Minibinder design against a Myxococcota lytic transglycosylase

Target, a lytic transglycosylase catalytic sequence that may be one domain of a larger protein: MRRSRLRQFSLAIGALLLLAGSPLSAYADIYSYTDANGVVHFTNVAPSGKQRARWKKVLRESAEYGKAVARRGACQGCDAVPARDSSPERYARFDMYIHEAASLYKIPVSLIRAIIRVESDYDPRVVSSMDARGLMQLLPPVAEEMGVRNIHDPRENILGGTRLLRILANRYDGDLVLTIAAYQAGMGSLKKYNDSVPPYKNTRRYVRTVLDHYYRYKEREERERTVAER

Starting binder, 78 residues: NGNFSALKYMFNKLIEFAKETGDKELLKKAEEASHEYFENDKLATEEEQQEAGKAFKEIVLNSKHKEELLKMFSFAFK

This is the structural model for those sequences.
Amino acid sequence: MRRSRLRQFSLAIGALLLLAGSPLSAYADIYSYTDANGVVHFTNVAPSGKQRARWKKVLRESAEYGKAVARRGACQGCDAVPARDSSPERYARFDMYIHEAASLYKIPVSLIRAIIRVESDYDPRVVSSMDARGLMQLLPPVAEEMGVRNIHDPRENILGGTRLLRILANRYDGDLVLTIAAYQAGMGSLKKYNDSVPPYKNTRRYVRTVLDHYYRYKEREERERTVAER
Amino acid sequence: NGNFSALKYMFNKLIEFAKETGDKELLKKAEEASHEYFENDKLATEEEQQEAGKAFKEIVLNSKHKEELLKMFSFAFK
């Protein structure tokens, strides 16, 4: 399936993040380079050989982001919200809504999956101690701005969080790293630092962790699509 | 989780409010606290995140714009 490798028909846009050859490495640093057409490439595999110089390290991964953060607060109005599922099957529970949101907002399925994994570990009832809620950890005022009525409803939360990703992707011309950084730290933080990743260790770890999951999911989707097309 | 995002949203909105109203005292307090916690990496643990939340609330409660800010940030004061 060679056409899937070069689904870069929009490479002329220059801002769409098209990453080639992204083997899994959960603990590798994040590297980037901009090609001659202005397309930004990212990888979590340490570059080697003659091409090493074109890649620059944009993040150094050193800490376990998201580990064991206490889930606090009551899930109000959650009678109809699915309970937490700790099994591996939790990763597929909301796929219908993830694909719906990806199609509607033109956000990669793998990115939505990665953010849900990092934000809530697929628990639609989670409430952080600072009142972020549900699968994509929306704040109430942010959810309202995105048209979300029931923050803990899995479909509404995914659609709202994905709408936010679309707004951010448009602001940053499809730059994957800046979009992920802004999802966590807000556009104002990036603006303060000249539209770059802010020097916050939490944000840098967040971007690294999301990208690691994103590349794992993207590789899996490519294998599954190749098998299905045969 | 969303604690970091929530705190950053709260501080960014507070700074924006201080700029829009021209309140230089509020702006200085909000910017100093934001720098303390975000640029100095004092948000690694739940305890540190709670400390930042308390600092935010103290700035709001001691502001001459207290009532307006409490409405704006009602989700944080539940």

In the starting complex, the binder's N-terminus and helix 1 lay against target residues S128 to M130, Q137, L139 to V142, Q184 and A185. The end of helix 2 and the following loop met target K192, Y193 and Y200 to N202, while helix 3 reached target S129 and helix 4 rested on target L139 and P141. All structures and binding outcomes here were computed, and none was measured. Every swap was made in the binder, on the best design so far, called the working design.

Step 1. S5N+E39R changed two polar contacts. S5, in helix 1, had hydrogen-bonded to the backbone of target Q184, and E39, in helix 2, had formed a salt bridge with target K192 and touched Y193 and Y200. The variant's interface was predicted to bind far worse. It could not be placed reliably on the target. Arginine may have been repelled by K192, or asparagine may have been too large beside Q184, but the two effects were not separated.

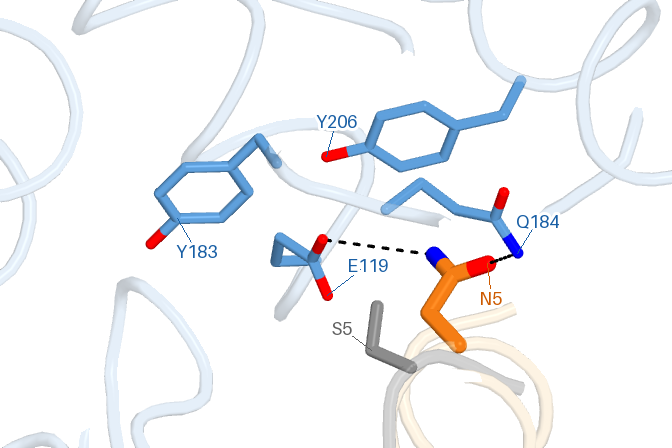
S5N near target E119, Y183 and Q184, with the old side chain gray, the new one orange and target residues blue. Only one of the repeated predictions is pictured each time, with dashes for its possible hydrogen bonds; the text counts only contacts that most of the models share.

Step 2. L43Y altered a loop residue whose backbone had hydrogen-bonded to target N202. Built from the working design, the variant was modelled as much the weaker binder. No dependable complex emerged. Tyrosine offers the same backbone groups, so the lost bond alone explains little, though leucine's particular shape may have helped hold the loop in position.

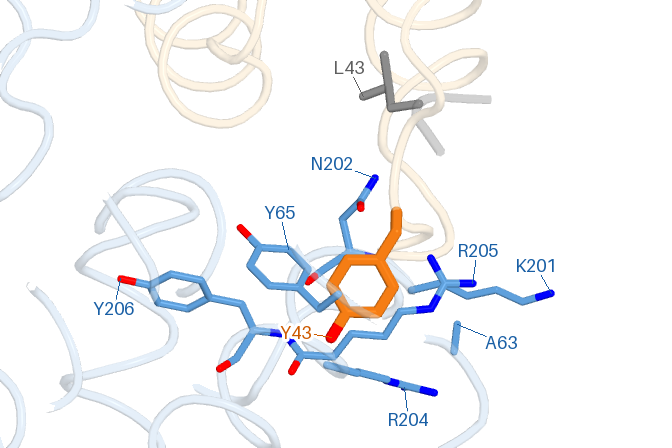
L43Y overlaid on the working design's pose, near target Y65, N202 and Y206.

Step 3. N1H+L43F replaced the first residue, which had rested against target V69, and the loop leucine bonded through its backbone to target N202. Predicted affinity fell sharply relative to the working design. The binding geometry was left uncertain. A second aromatic ring at position 43 may have suited the loop no better than the first, although N1H could also have contributed.

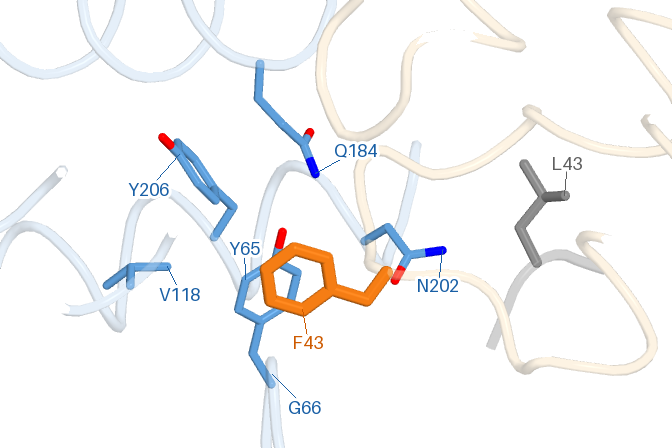
L43F overlaid on the working design's pose, near target V118, Q184 and N202.

Step 4. E46K+K78Y changed a helix 3 glutamate that had hydrogen-bonded to target S129, and the terminal lysine, which had no consistent target contact. Carrying both, the binder was expected to form a far weaker interaction than the working design. The prediction settled on no clear arrangement. Lysine cannot accept a hydrogen bond as glutamate does, which makes E46K a plausible cause, but it was not tested alone.

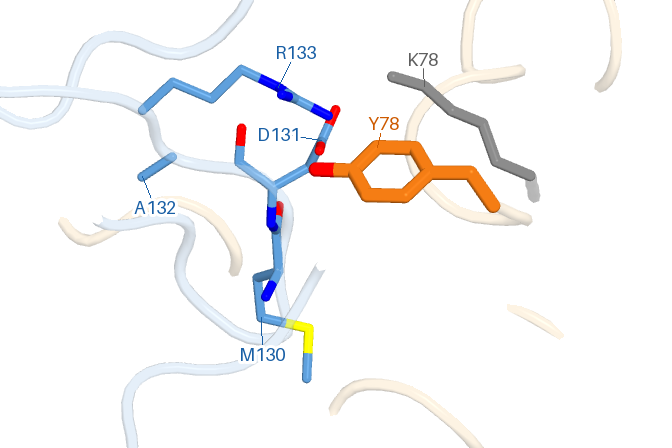
K78Y overlaid on the working design's pose, near target M130, D131 and R133.

Step 5. S5M replaced the serine that had sat against target Q184 and hydrogen-bonded to its backbone. The complex was computed to bind less tightly than that of the working design. M5 lay against target Y183 and Q184 without the hydrogen bond, and binder F75 lost contact with target L139. The added packing apparently did not make up for losing a small, well-placed hydroxyl.

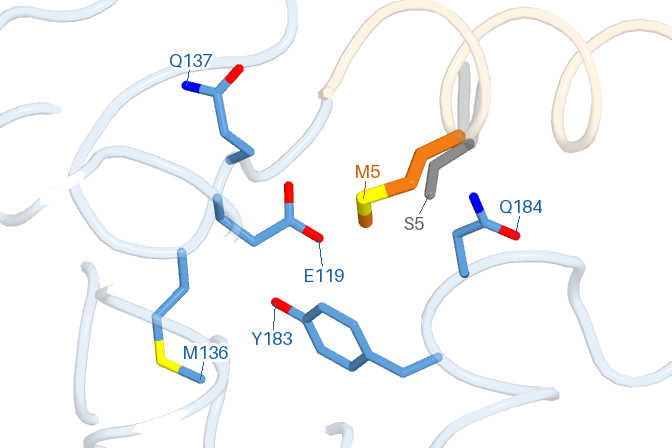
S5M near target Q137, Y183 and Q184.

Step 6. F4R+Y9Q exchanged two aromatics of helix 1. F4 had nestled among target Q184, A185, Y200 and N202, and Y9 had covered target L139, P141 and V142. The predicted binding outlook was strongly negative. No trustworthy binding mode was found. Polar side chains were probably poor substitutes for rings that buried so much surface, though the share of each swap is unknown.

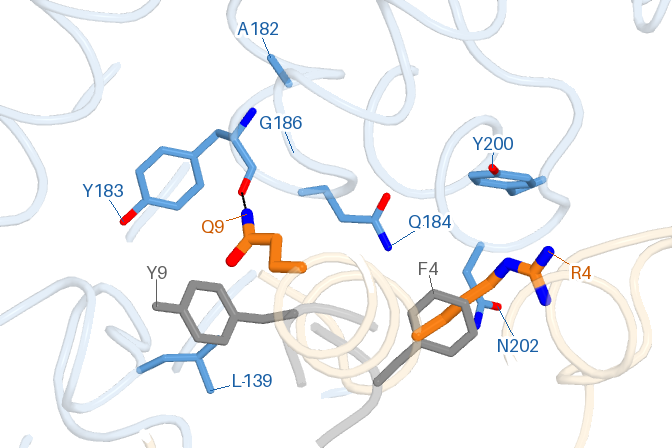
Y9Q and F4R near target L139, Q184, Y200 and N202.

Step 7. G2S+F4K changed the glycine whose backbone had hydrogen-bonded to target Q137, and the phenylalanine lying against target Q184, A185, Y200 and N202. This interface was modelled as binding much worse. Its position on the target was unresolved. Lysine may have put a charge where a ring fitted, and serine may have crowded a spot suited to glycine. Either could account for the result.

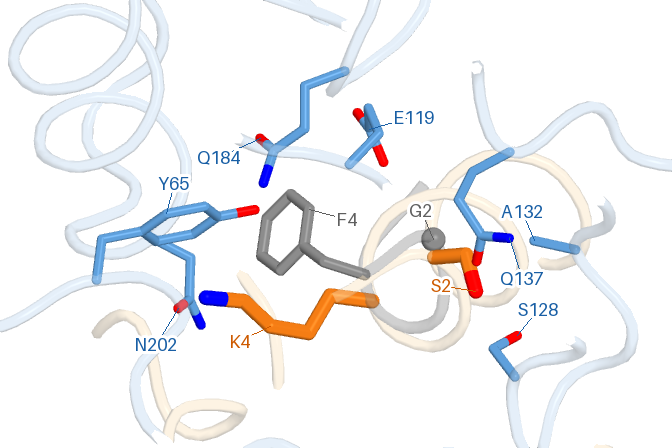
F4K and G2S overlaid on the working design's pose, near target E119, Q137, Q184 and N202.

Step 8. D41E+F75S lengthened a loop aspartate that had touched target K201, and shortened the helix 4 residue that had rested on target L139 and P141. Made from the working design, the variant was predicted to be by far the weaker binder. It gave no credible docked structure. Serine could hardly cover the hydrophobic patch as phenylalanine had, but a contribution from D41E cannot be excluded.

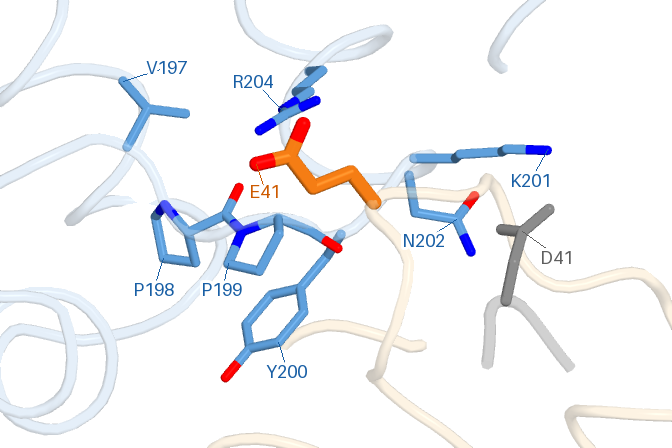
D41E overlaid on the working design's pose, near target Y200, K201 and N202.

Step 9. L7V altered a helix 1 leucine that had leaned on target M130. Computed affinity dropped steeply relative to the working design. The variant had no well-defined placement. Valine is shorter and branches next to the backbone, so it may have fallen short of M130 or made the helix less stable.

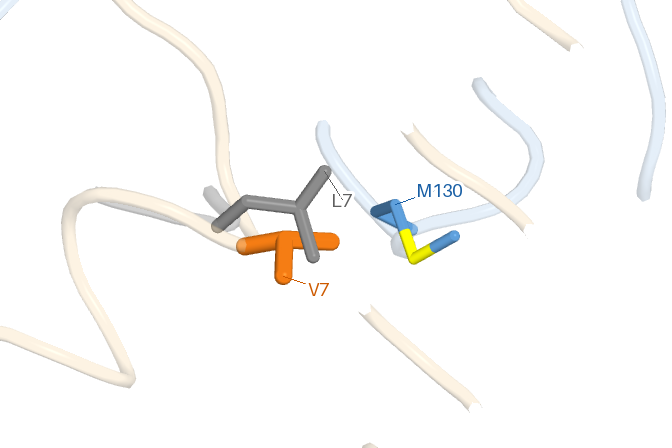
L7V overlaid on the working design's pose, beside target M130.

Step 10. D41N put an amide in place of the loop carboxylate that had touched target K201. With this swap, the binder's predicted interaction was stronger than that of the working design. N41 stayed against K201 and hydrogen-bonded to its backbone. Binder E39 gained a hydrogen bond to target Y200, while binder N1 left target V69. Asparagine can donate a hydrogen bond where aspartate cannot, which may have secured the loop. This variant became the working design.

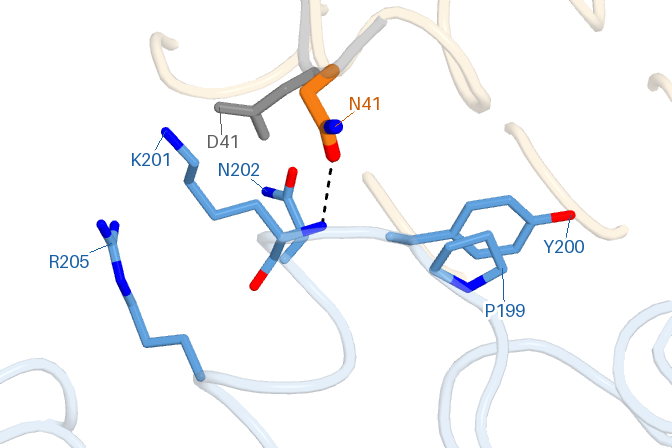
D41N near target Y200, K201 and N202.

Step 11. A44E changed a loop alanine that had only grazed target N202. The modelled complex bound less tightly than that of the working design. E44 lay against target K201 and formed a salt bridge with R205, and binder F4 picked up contact with target A185. However, binder K8 lost A185, and binder E39 no longer packed against target Y193 and Y200. Those losses may have outweighed the new charge pair, and the swap was not kept at this step.

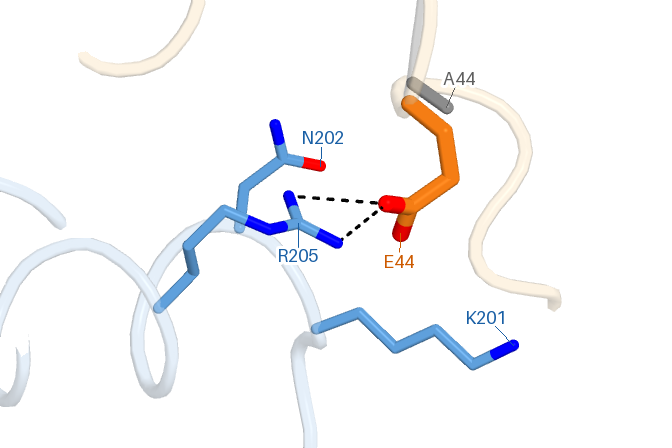
A44E near target K201, N202 and R205.

Step 12. F4M replaced the ring that, in the working design, lay against target Q184, Y200 and N202. The computed outlook for binding was very unfavorable. No convincing complex was obtained. Methionine is hydrophobic too, so this single swap suggests that the site needs the flat, rigid bulk of phenylalanine as well as its nonpolar character.

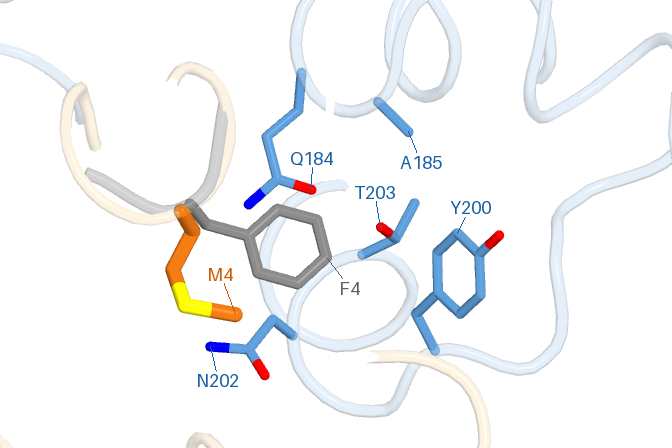
F4M overlaid on the working design's pose, near target Q184, Y200 and N202.

Step 13. N12E+Q49F changed a helix 1 asparagine that had hydrogen-bonded to target S189, and a helix 3 glutamine in marginal contact with target M130 and N202. The resulting interface was predicted to bind far worse. The variant could not be positioned with confidence. A bulky ring at position 49 may have crowded the interface, but the earlier contacts do not show which swap was responsible.

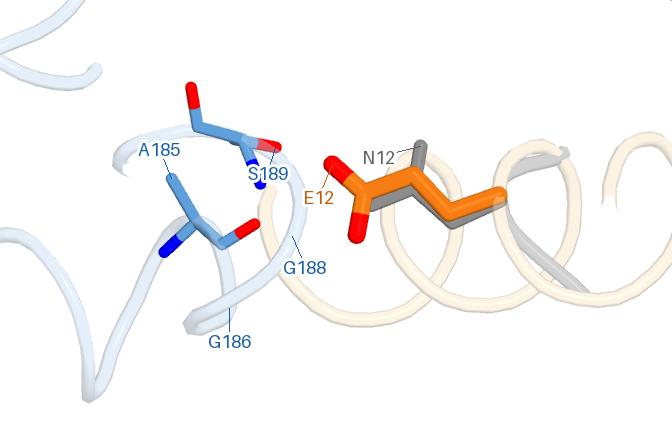
N12E overlaid on the working design's pose, near target A185, G188 and S189.

Step 14. E39A removed the carboxylate that had formed a salt bridge with target K192 and hydrogen bonds with Y193 and Y200. Derived from the working design, the variant was expected to be a much weaker binder. Its orientation on the target was uncertain. Alanine can make none of these side-chain bonds, which suggests that the acid anchored helix 2, in keeping with the E39R variant of step 1.

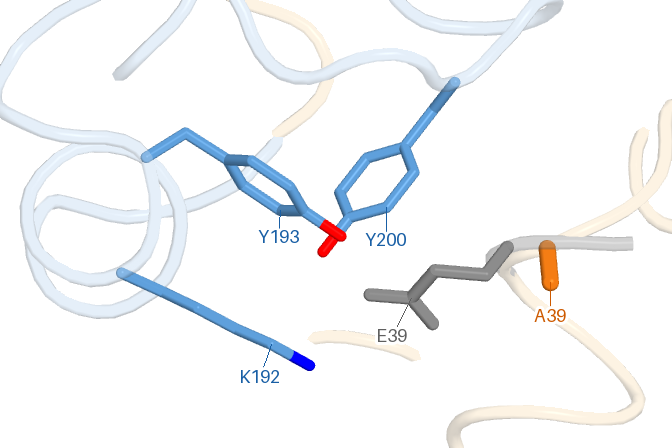
E39A overlaid on the working design's pose, near target K192, Y193 and Y200.

Step 15. F4T+L43A shrank the residue lying against target Q184, Y200 and N202, and the loop residue bonded through its backbone to N202. Modelled affinity decreased greatly relative to the working design. No reliable structure of the complex resulted. Both swaps removed hydrophobic bulk near N202 and may have left gaps, though their effects cannot be told apart.

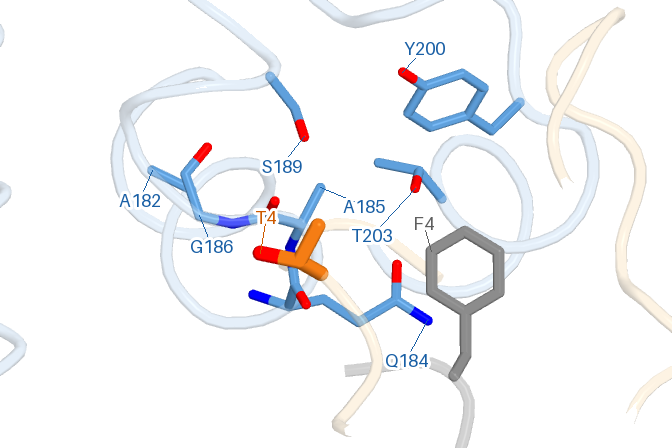
F4T overlaid on the working design's pose, near target Q184, A185 and Y200.

Step 16. N12E+A44E placed glutamates at the asparagine that had hydrogen-bonded to target S189 and the alanine that had brushed target N202. Carrying the pair, the binder was predicted to interact more strongly than the working design. E12 hydrogen-bonded to the backbone of S189, and E44 again lay against K201 and paired with R205. Binder K8 traded contact with target A185 for a hydrogen bond to Y200, binder F4 regained A185, and binder E39 lost its packing against Y193. Only N12E separated this variant from step 11, so it helped when E44 was present, perhaps by seating helix 1 better. It also points to Q49F as the likelier problem in step 13. Both swaps were kept.

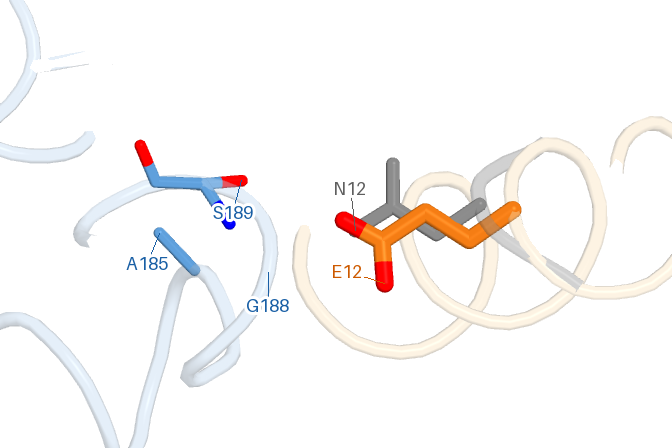
N12E near target A185, G188 and S189.

The best design overall came from step 16. It carried N12E+D41N+A44E, had a confidently modelled interface, and was predicted to bind better than the start.

Final binder: NGNFSALKYMFEKLIEFAKETGDKELLKKAEEASHEYFENNKLETEEEQQEAGKAFKEIVLNSKHKEELLKMFSFAFK

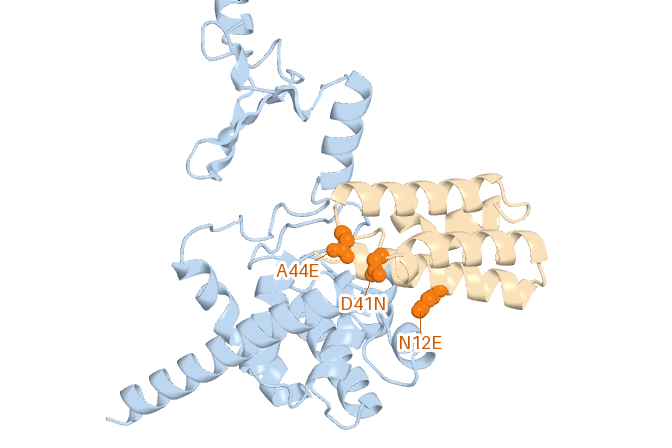
The final complex, with the target pale blue, the binder pale orange and the side chains that differ from the start as orange spheres.

For this target, the predictions favor a hydrophobic helix 1 face with precise shapes: binder F4 against target Q184, A185, Y200 and N202, and binder L7 against target M130. Even methionine at 4 or valine at 7 was strongly disfavored. Binder position 5 appears to need a small hydrogen-bonding side chain for the Q184 backbone. Binder Y9 and F75 over target L139 and P141, G2 at target Q137 and E46 at target S129 seem worth keeping, although each was changed only alongside another swap.

On the polar side, the predictions favor an acid at binder position 39 for target K192, Y193 and Y200, an amide at 41 for the K201 backbone, and leucine at 43. Glutamate at 44, facing target R205, was favored only together with glutamate at 12, facing S189. They argue against stripping the acid from 39, putting a ring at 43 and probably 49, or assuming that a new salt bridge helps when nearby packing is lost.